# A Minibinder for a Cyanobacterial Cupin, in Questions and Answers

A loop histidine sits where two binder helices meet the target, a cupin domain-containing protein from Cyanobacteriota. The site also offers a second histidine, a pair of methionines and a patch of basic residues.

Target sequence, possibly one domain of the protein: MTHPTQLETASNQQVPAAETTPASLSVQLKDQIDYSKPGVTRKVLIKNQTSSFMLMCITAGTVLPEHTAPRNVSLTILEGYGCLTIEDKEVRLEAGVFVYMPANTPHSLRADENLAFLHT

Starting minibinder, 68 residues: SLEGLSREERLERFREEGVNFYGFLEDEGVSEEQIKKIFFKMYKEIVGSDDEELFKRNYEKIRRLYNQ

The predicted pose of the binder on its target:
């Protein structure tokens, strides 16, 4: 038996054994944003066989080098400022910006200010 | 900024920033081969060195820290 509580705990990386999302989740993302460690802080909200939702918190001056992912990716910017380069096109990042990239699209990201976004 | 940091301080910065980024790339499904290439580029930018043996040792430290 577990009543892992319906939890609001997006911030602690409690991914049981890898792939289960046993209950509905509601969380205020702005309350989970954390810039206390330099670079990238990644907080897994939901991860299962078909879905991955992560809160990404990136400190000012951090660059995520160009890479591709084998899945479709979306970013929804919650706060901050930066630039996402997609196949040589630059997209300015600021609150409210939504970006979608199909699988295998090369991209890189630079945080000009502390930057937080939902990654799916 | 990296200005004024010693080589060892830059290596420490590389390792600290690398642990969470490694997990992010792995969760995105990026292959280990591609992760290593990305990290070598990060290493060159942060540490200012092309020394592959030094990179390999520090990359392995990042992987060990991530897998703890």
């Amino acid at each position: 038996m577990t009543h892992p509580t319906q939890l609001e705990t997006a911030s602690n990386q409690q991914v049981p054994a890898a792939e289960t999302t046993p209950a509905s989740l509601s969380v205020q993302l702005k309350d989970q944003i954390d810039y206390s460690k330099p670079g990238v802080t990644r907080k897994v909200l939901i991860k299962n066989q078909t879905s991955s939702f992560m809160l990404m918190c990136i400190t000012a001056g951090t660059v995520l080098p160009e890479h591709t992912a084998p899945r479709n990716v979306s970013l929804t910017i919650l706060e901050g400022y930066g630039c996402l380069t997609i196949e040589d096109k630059e997209v300015r990042l600021e609150a409210g910006v939504f970006v979608y990239m199909p699988a295998n699209t090369p991209h890189s990201l630079r945080a000009d200010e502390n930057l937080a976004f939902l990654h799916t | 900024s990296l200005e004024g940091l010693s080589r060892e301080e830059r290596l420490e910065r590389f390792r600290e920033e690398g642990v969470n980024f490694y997990g992010f790339l792995e969760d995105e499904g990026v292959s280990e081969e591609q992760i290593k290439k990305i990290f070598f580029k990060m290493y060159k930018e942060i540490v200012g060195s092309d020394d592959e043996e030094l990179f390999k040792r520090n990359y392995e430290k990042i992987r060990r820290l991530y897998n703890q």

Every structure and outcome here comes from computational prediction, and none has been measured.

At the start, binder helix 1 lays F21, F24 and L25 against the target, while its E28 hydrogen-bonds to the loop histidine, H67, and to target H119. Helix 2 lies along the target loop from P65 to T68. Each mutant is made from, and compared with, the best design so far, called the incumbent.

## Helix 1 and the turn into helix 2

Q: What happens when E17S in helix 1, G29I in the following loop and M42W in helix 2 are combined?

A: The mutant is far inferior by the score. Binder E17 originally grazes target P38 and G39, G29 skims P70 and R71, and M42 rests on P65. The mutant cannot be placed reliably on the target. Added bulk or the loss of a flexible glycine could be responsible, but neither is tested alone.

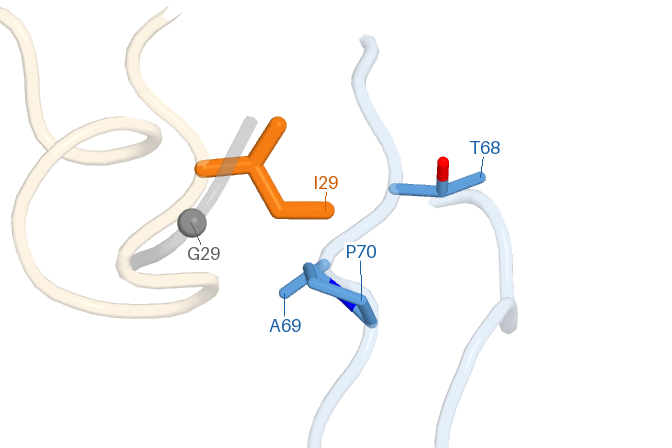
G29I is laid onto the earlier design's pose near target T68, A69 and P70, with the old side chain gray, the new one orange and target residues blue. The close-ups each come from a single predicted structure, whose polar contacts are dashed; a bond that most other predictions lack is treated as absent in the text.

Q: How does D27S, which removes a charge from helix 1, fare?

A: It ties with the incumbent in silico. Serine gives up the salt bridges to target R42 and K47 and the packing on M54, keeping a backbone hydrogen bond to R71. Those bridges apparently bring little net benefit, perhaps because charges must shed water to pair.

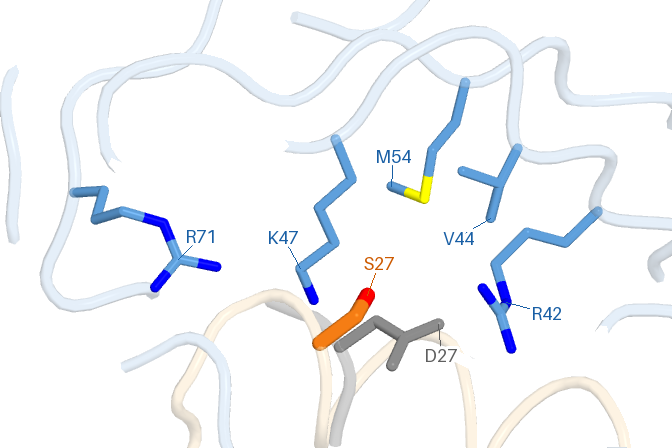
D27S is shown with target R42, K47, M54 and R71.

Q: What about F24M, exchanging a ring in helix 1 for a flexible chain?

A: By the score, little changes. Methionine keeps the packing on target M54, M56 and H119 and trades R42 for L64. Either hydrophobic side chain seems to suit this patch.

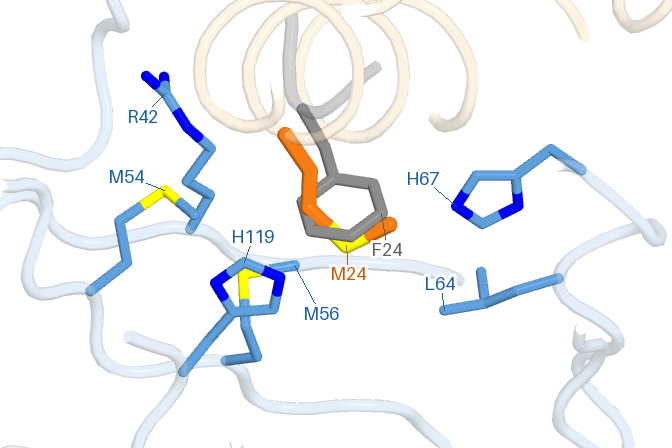
F24M appears among target R42, M54, M56, L64 and H119.

Q: What does E17I, a hydrophobic replacement in helix 1, do?

A: The two designs are about level in silico. Glutamate only brushes target P38 and G39, and isoleucine finds no lasting partner, so there seems little to lose or gain.

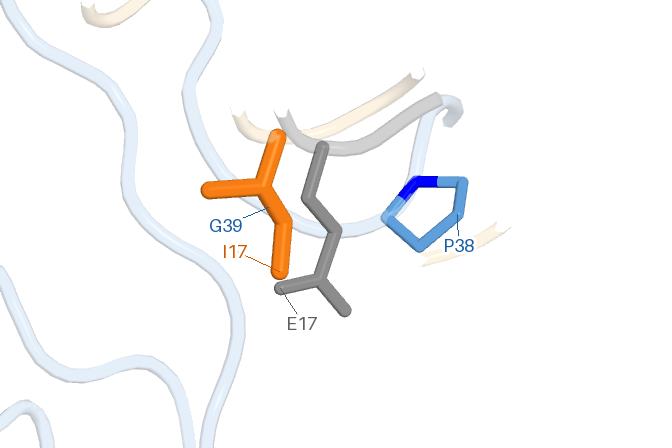
E17I is drawn beside target P38 and G39.

Q: How does the end of helix 1 respond to E28S?

A: The mutant roughly matches the incumbent by the score. Hydrogen bonds to target H67 and H119 disappear, as does packing on A69 and H119. In possible compensation, serine makes a backbone hydrogen bond to target R71, and binder F24 reaches H67.

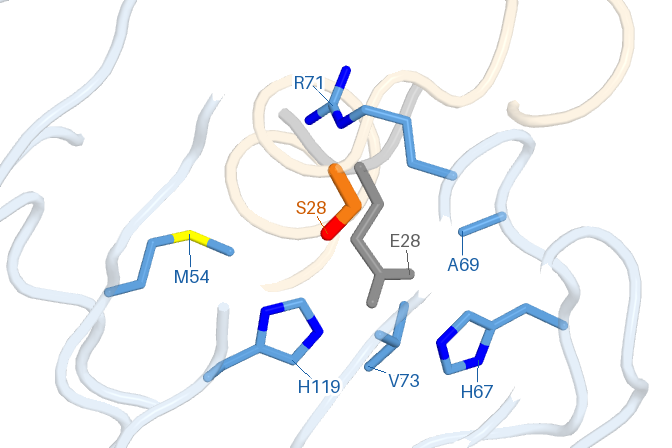
E28S is shown with target H67, A69, R71 and H119.

Q: And Q34F, in helix 2?

A: It underperforms in silico, leaving the starting design as incumbent. Glutamine hydrogen-bonds to target T68, which a phenylalanine side chain cannot do, and the mutant has no dependable placement. Since F24M loses that same bond without penalty, the bulky ring may be the greater problem.

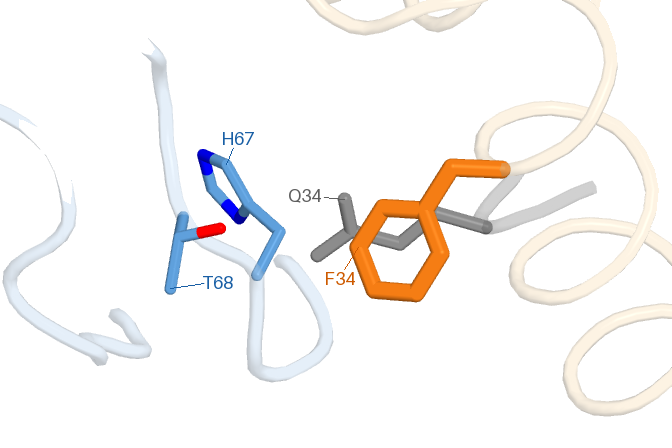
Q34F appears next to target H67 and T68.

Q: What comes of making E17D, F24M and D27S together in helix 1?

A: This mutant outperforms the incumbent by a wide margin in silico, and all three replacements carry forward. Where glutamate made only glancing contact, binder D17 packs against target G39 and V40 and hydrogen-bonds to the V40 backbone. M24 and S27 repeat their single-mutant contacts, and binder N20 gains packing on target T41 and a backbone hydrogen bond to R42.

The shorter acid may let the helix sit closer to this strand. However, E17D is never tested alone, and the other replacements, neutral separately, could contribute in combination.

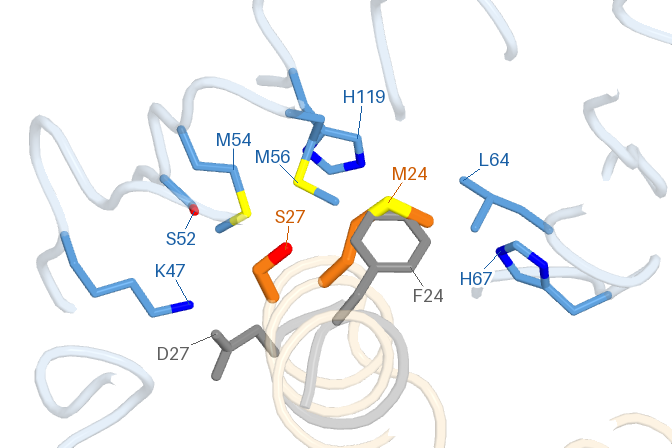
F24M and D27S are shown with target K47, M54, M56, L64 and H119.

## Helix 2 and the basic patch

Q: What is the effect of E45I in helix 2?

A: The mutant is superior by the score and becomes the incumbent. Glutamate has no steady partner, whereas isoleucine lightly touches target V63 and P65, a nonpolar surface that plausibly prefers a hydrocarbon. Elsewhere, binder R13 gains a hydrogen bond to target T62 and binder K41 one to the E66 backbone, while binder I38 leaves P65.

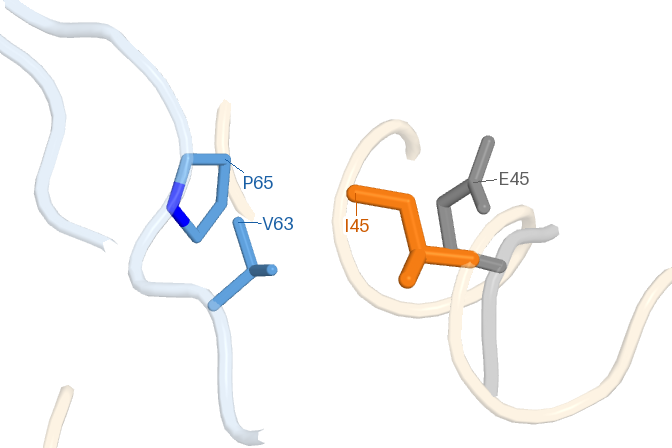
E45I is drawn with target V63 and P65.

Q: How does S27D, returning aspartate to helix 1, compare?

A: In silico it underperforms, so serine stays. Aspartate keeps the backbone bond to target R71, restores salt bridges to R42 and K47, and packs against K47 and M54. These added contacts do not explain the decline. The same pair of residues ties in the starting design, so the preference seems to depend on the surrounding sequence.

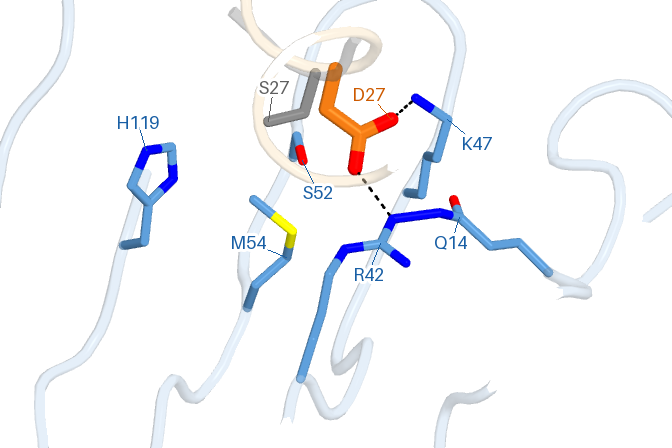
S27D appears with target R42, K47 and M54.

Q: What follows from I38T, a smaller and more polar residue in helix 2?

A: Threonine outperforms isoleucine in silico and is kept. Both lie against target H67, so the contacts offer no explanation. One possibility is that a partly polar side chain better suits the surroundings of a histidine.

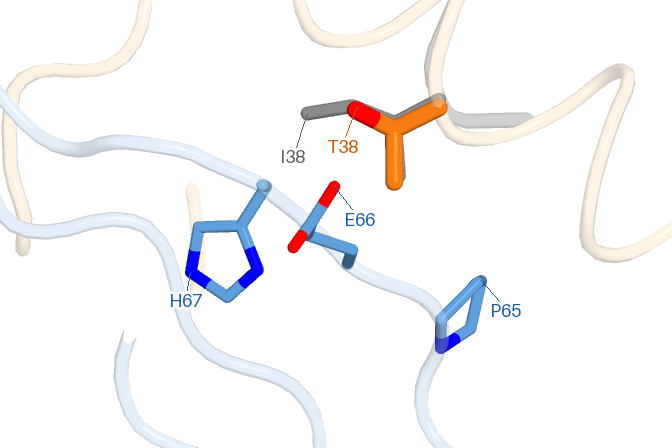
I38T is shown beside target P65, E66 and H67.

## Helices 2 and 3

Q: What if I45E in helix 2 joins L65F and Y66W in helix 3?

A: The result is far inferior by the score. Binder position 45 loses its packing on target V63. Binder L65 and Y66 both touched target N12, but F65 has no regular partner and W66 leans on R42 instead. Binder T38 and K41 also lose their hold on the target loop from P65 to H67. This fits the earlier preference for isoleucine at 45, though the aromatic replacements may share the blame.

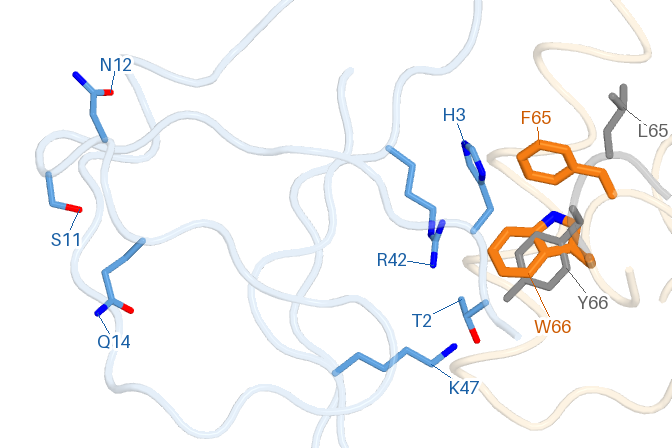
Y66W and L65F are drawn with target N12, Q14, R42 and K47.

Q: How does F39L in helix 2 fare?

A: By the score it is superior, and it takes over as incumbent. Neither residue makes sustained contact with the target. Leucine might improve packing within the binder, but that is conjecture.

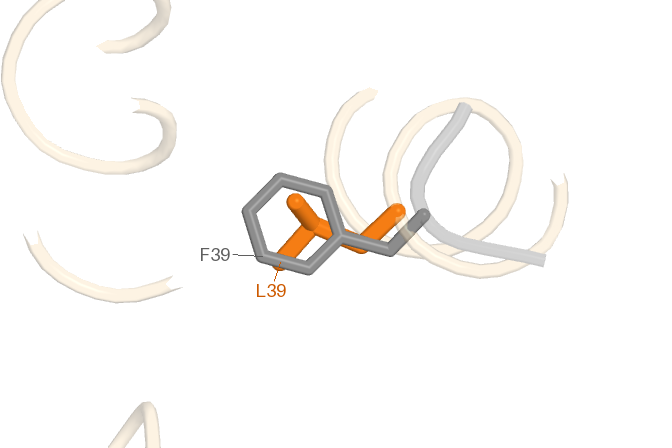
F39L is shown with no target residue near enough to draw.

Q: What about I45M in helix 2 with N58E and L65E in helix 3?

A: They finish about even with the incumbent in silico and are not retained. Methionine keeps the packing on target V63 and adds P65, while binder Y66 gains a hydrogen bond to target K47. Positions 58 and 65 have no stable contact before or after, which may be why the charges are tolerated.

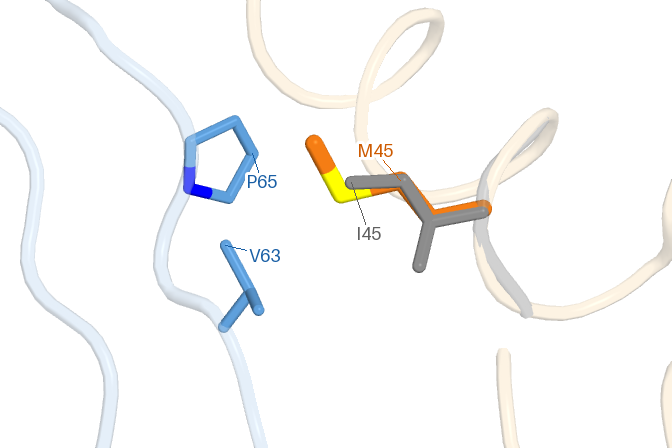
I45M appears beside target V63 and P65.

Q: What does I45L, which moves the side chain's branch point, do?

A: The score hardly separates the two, and isoleucine stays. Leucine also rests on target V63, and binder Y66 again bonds to target K47. Nonpolar character seems to matter more here than exact shape.

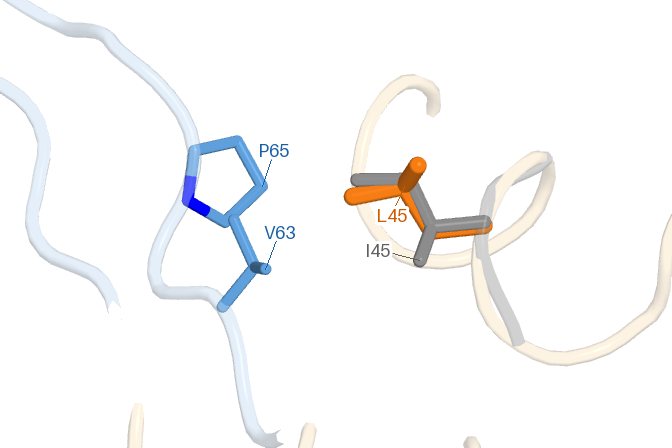
I45L is shown with target V63 and P65.

## Along helix 1 and across to helix 3

Q: How does E12D, shortening an acid early in helix 1, compare?

A: It is essentially a draw in silico. Neither acid consistently reaches the target and the charge is preserved, which fits a neutral outcome.

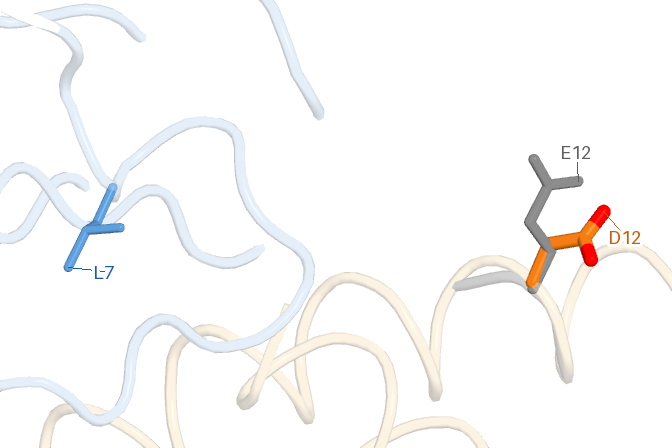
E12D is drawn with target L7.

Q: And E16Q, which removes a charge one turn along?

A: This mutant is on a par with the incumbent by the score. Glutamate's faint contact with target K37 vanishes, suggesting that it contributes little. Neither this replacement nor E12D is kept.

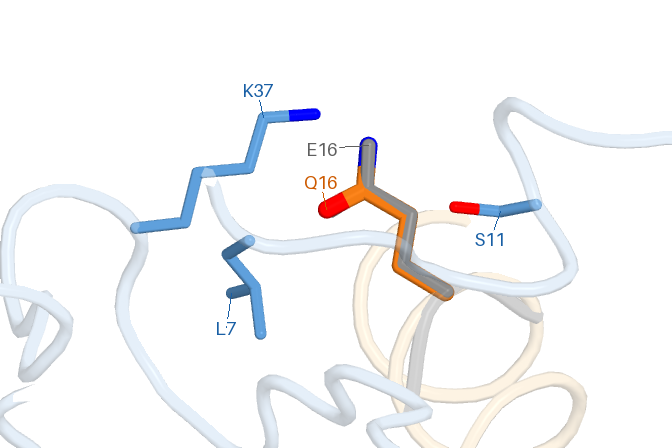
E16Q appears with target L7, S11 and K37.

Q: What happens with S27Y, an aromatic replacement in helix 1?

A: Tyrosine is inferior by the score. It retains the backbone bond to target R71 and adds packing on V44, K47, S52 and M54. However, binder E26 loses its salt bridge to target K47, and binder E28 its backbone bond to R71. The ring appears to gain contacts at its neighbors' expense.

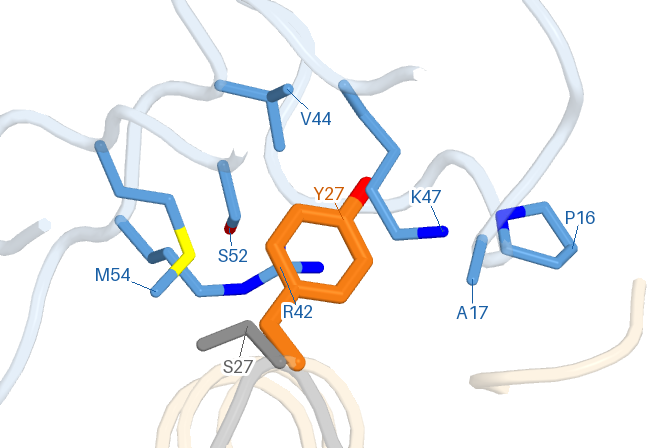
S27Y is shown among target V44, K47, S52 and M54.

Q: What does L65R, a positive charge in helix 3, bring?

A: Performance in silico is about unchanged, and leucine remains. Neither side chain holds a target contact, so this position probably lies outside the working interface.

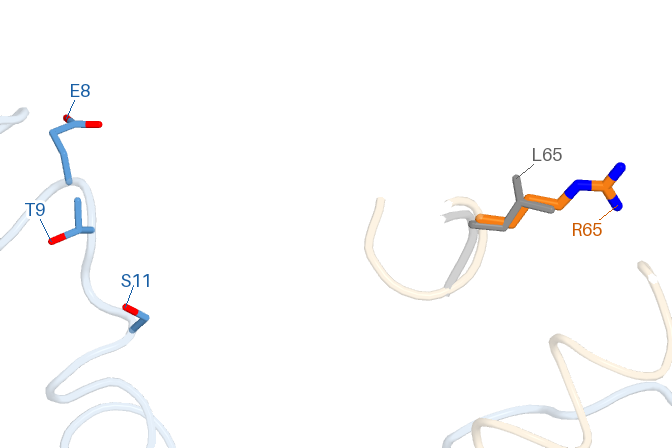
L65R is drawn with target E8, T9 and S11.

Q: How does helix 1 take D17Y?

A: The mutant underperforms badly in silico. Tyrosine lies against target P38, G39 and T62 but gives up aspartate's packing on V40 and its hydrogen bond to that backbone. Binder N20 also loses its backbone bond to target R42. This single replacement supports the inference that a short polar side chain helps seat the helix here.

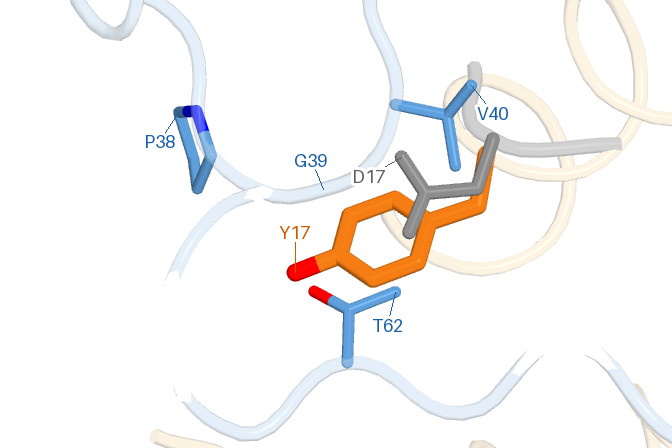
D17Y appears with target P38, G39, V40 and T62.

## The interface as a whole

The best design overall carries E17D, F24M, D27S, I38T, F39L and E45I. It is far superior to the start by the score, and its interface is predicted with confidence.

Its sequence: SLEGLSREERLERFREDGVNFYGMLESEGVSEEQIKKTLFKMYKIIVGSDDEELFKRNYEKIRRLYNQ

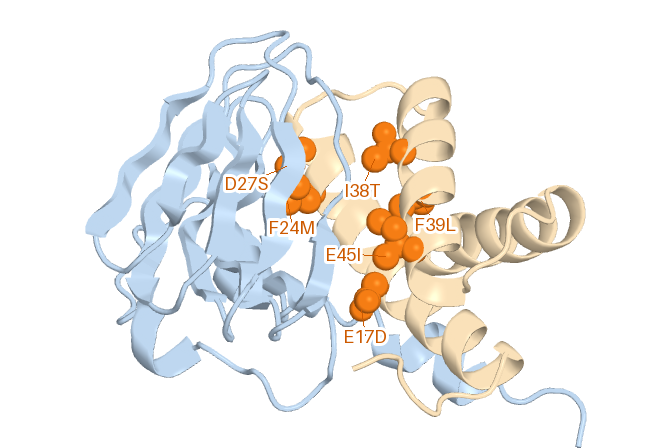
The whole final complex shows the target in pale blue and the binder in pale orange, with side chains that differ from the start as orange spheres.

The predictions favor a binder whose first helix carries most of the interface. Short polar residues, D17 and N20, hydrogen-bond to the target backbone at V40. Hydrophobic F21, M24 and L25 cover target M54, M56, L64, P65 and the histidines, with phenylalanine also tolerated at 24 in the starting design. Binder E26 pairs with target K47, and a small, neutral S27 is preferred beside it. Binder E28 bonds to target H67 and H119, although serine does about as well where tested.

On helix 2, the predictions favor threonine at 38 against target H67, leucine at 39 away from the target, and a nonpolar side chain at 45 against target V63, with binder K41 and M42 resting on target P65. They disfavor tyrosine at 17 or 27, phenylalanine at 34, glutamate at 45 and, once the rest of helix 1 has changed, aspartate at 27. Extra salt bridges or packing do not by themselves improve predicted binding, so each replacement is best judged together with what happens to its neighbors.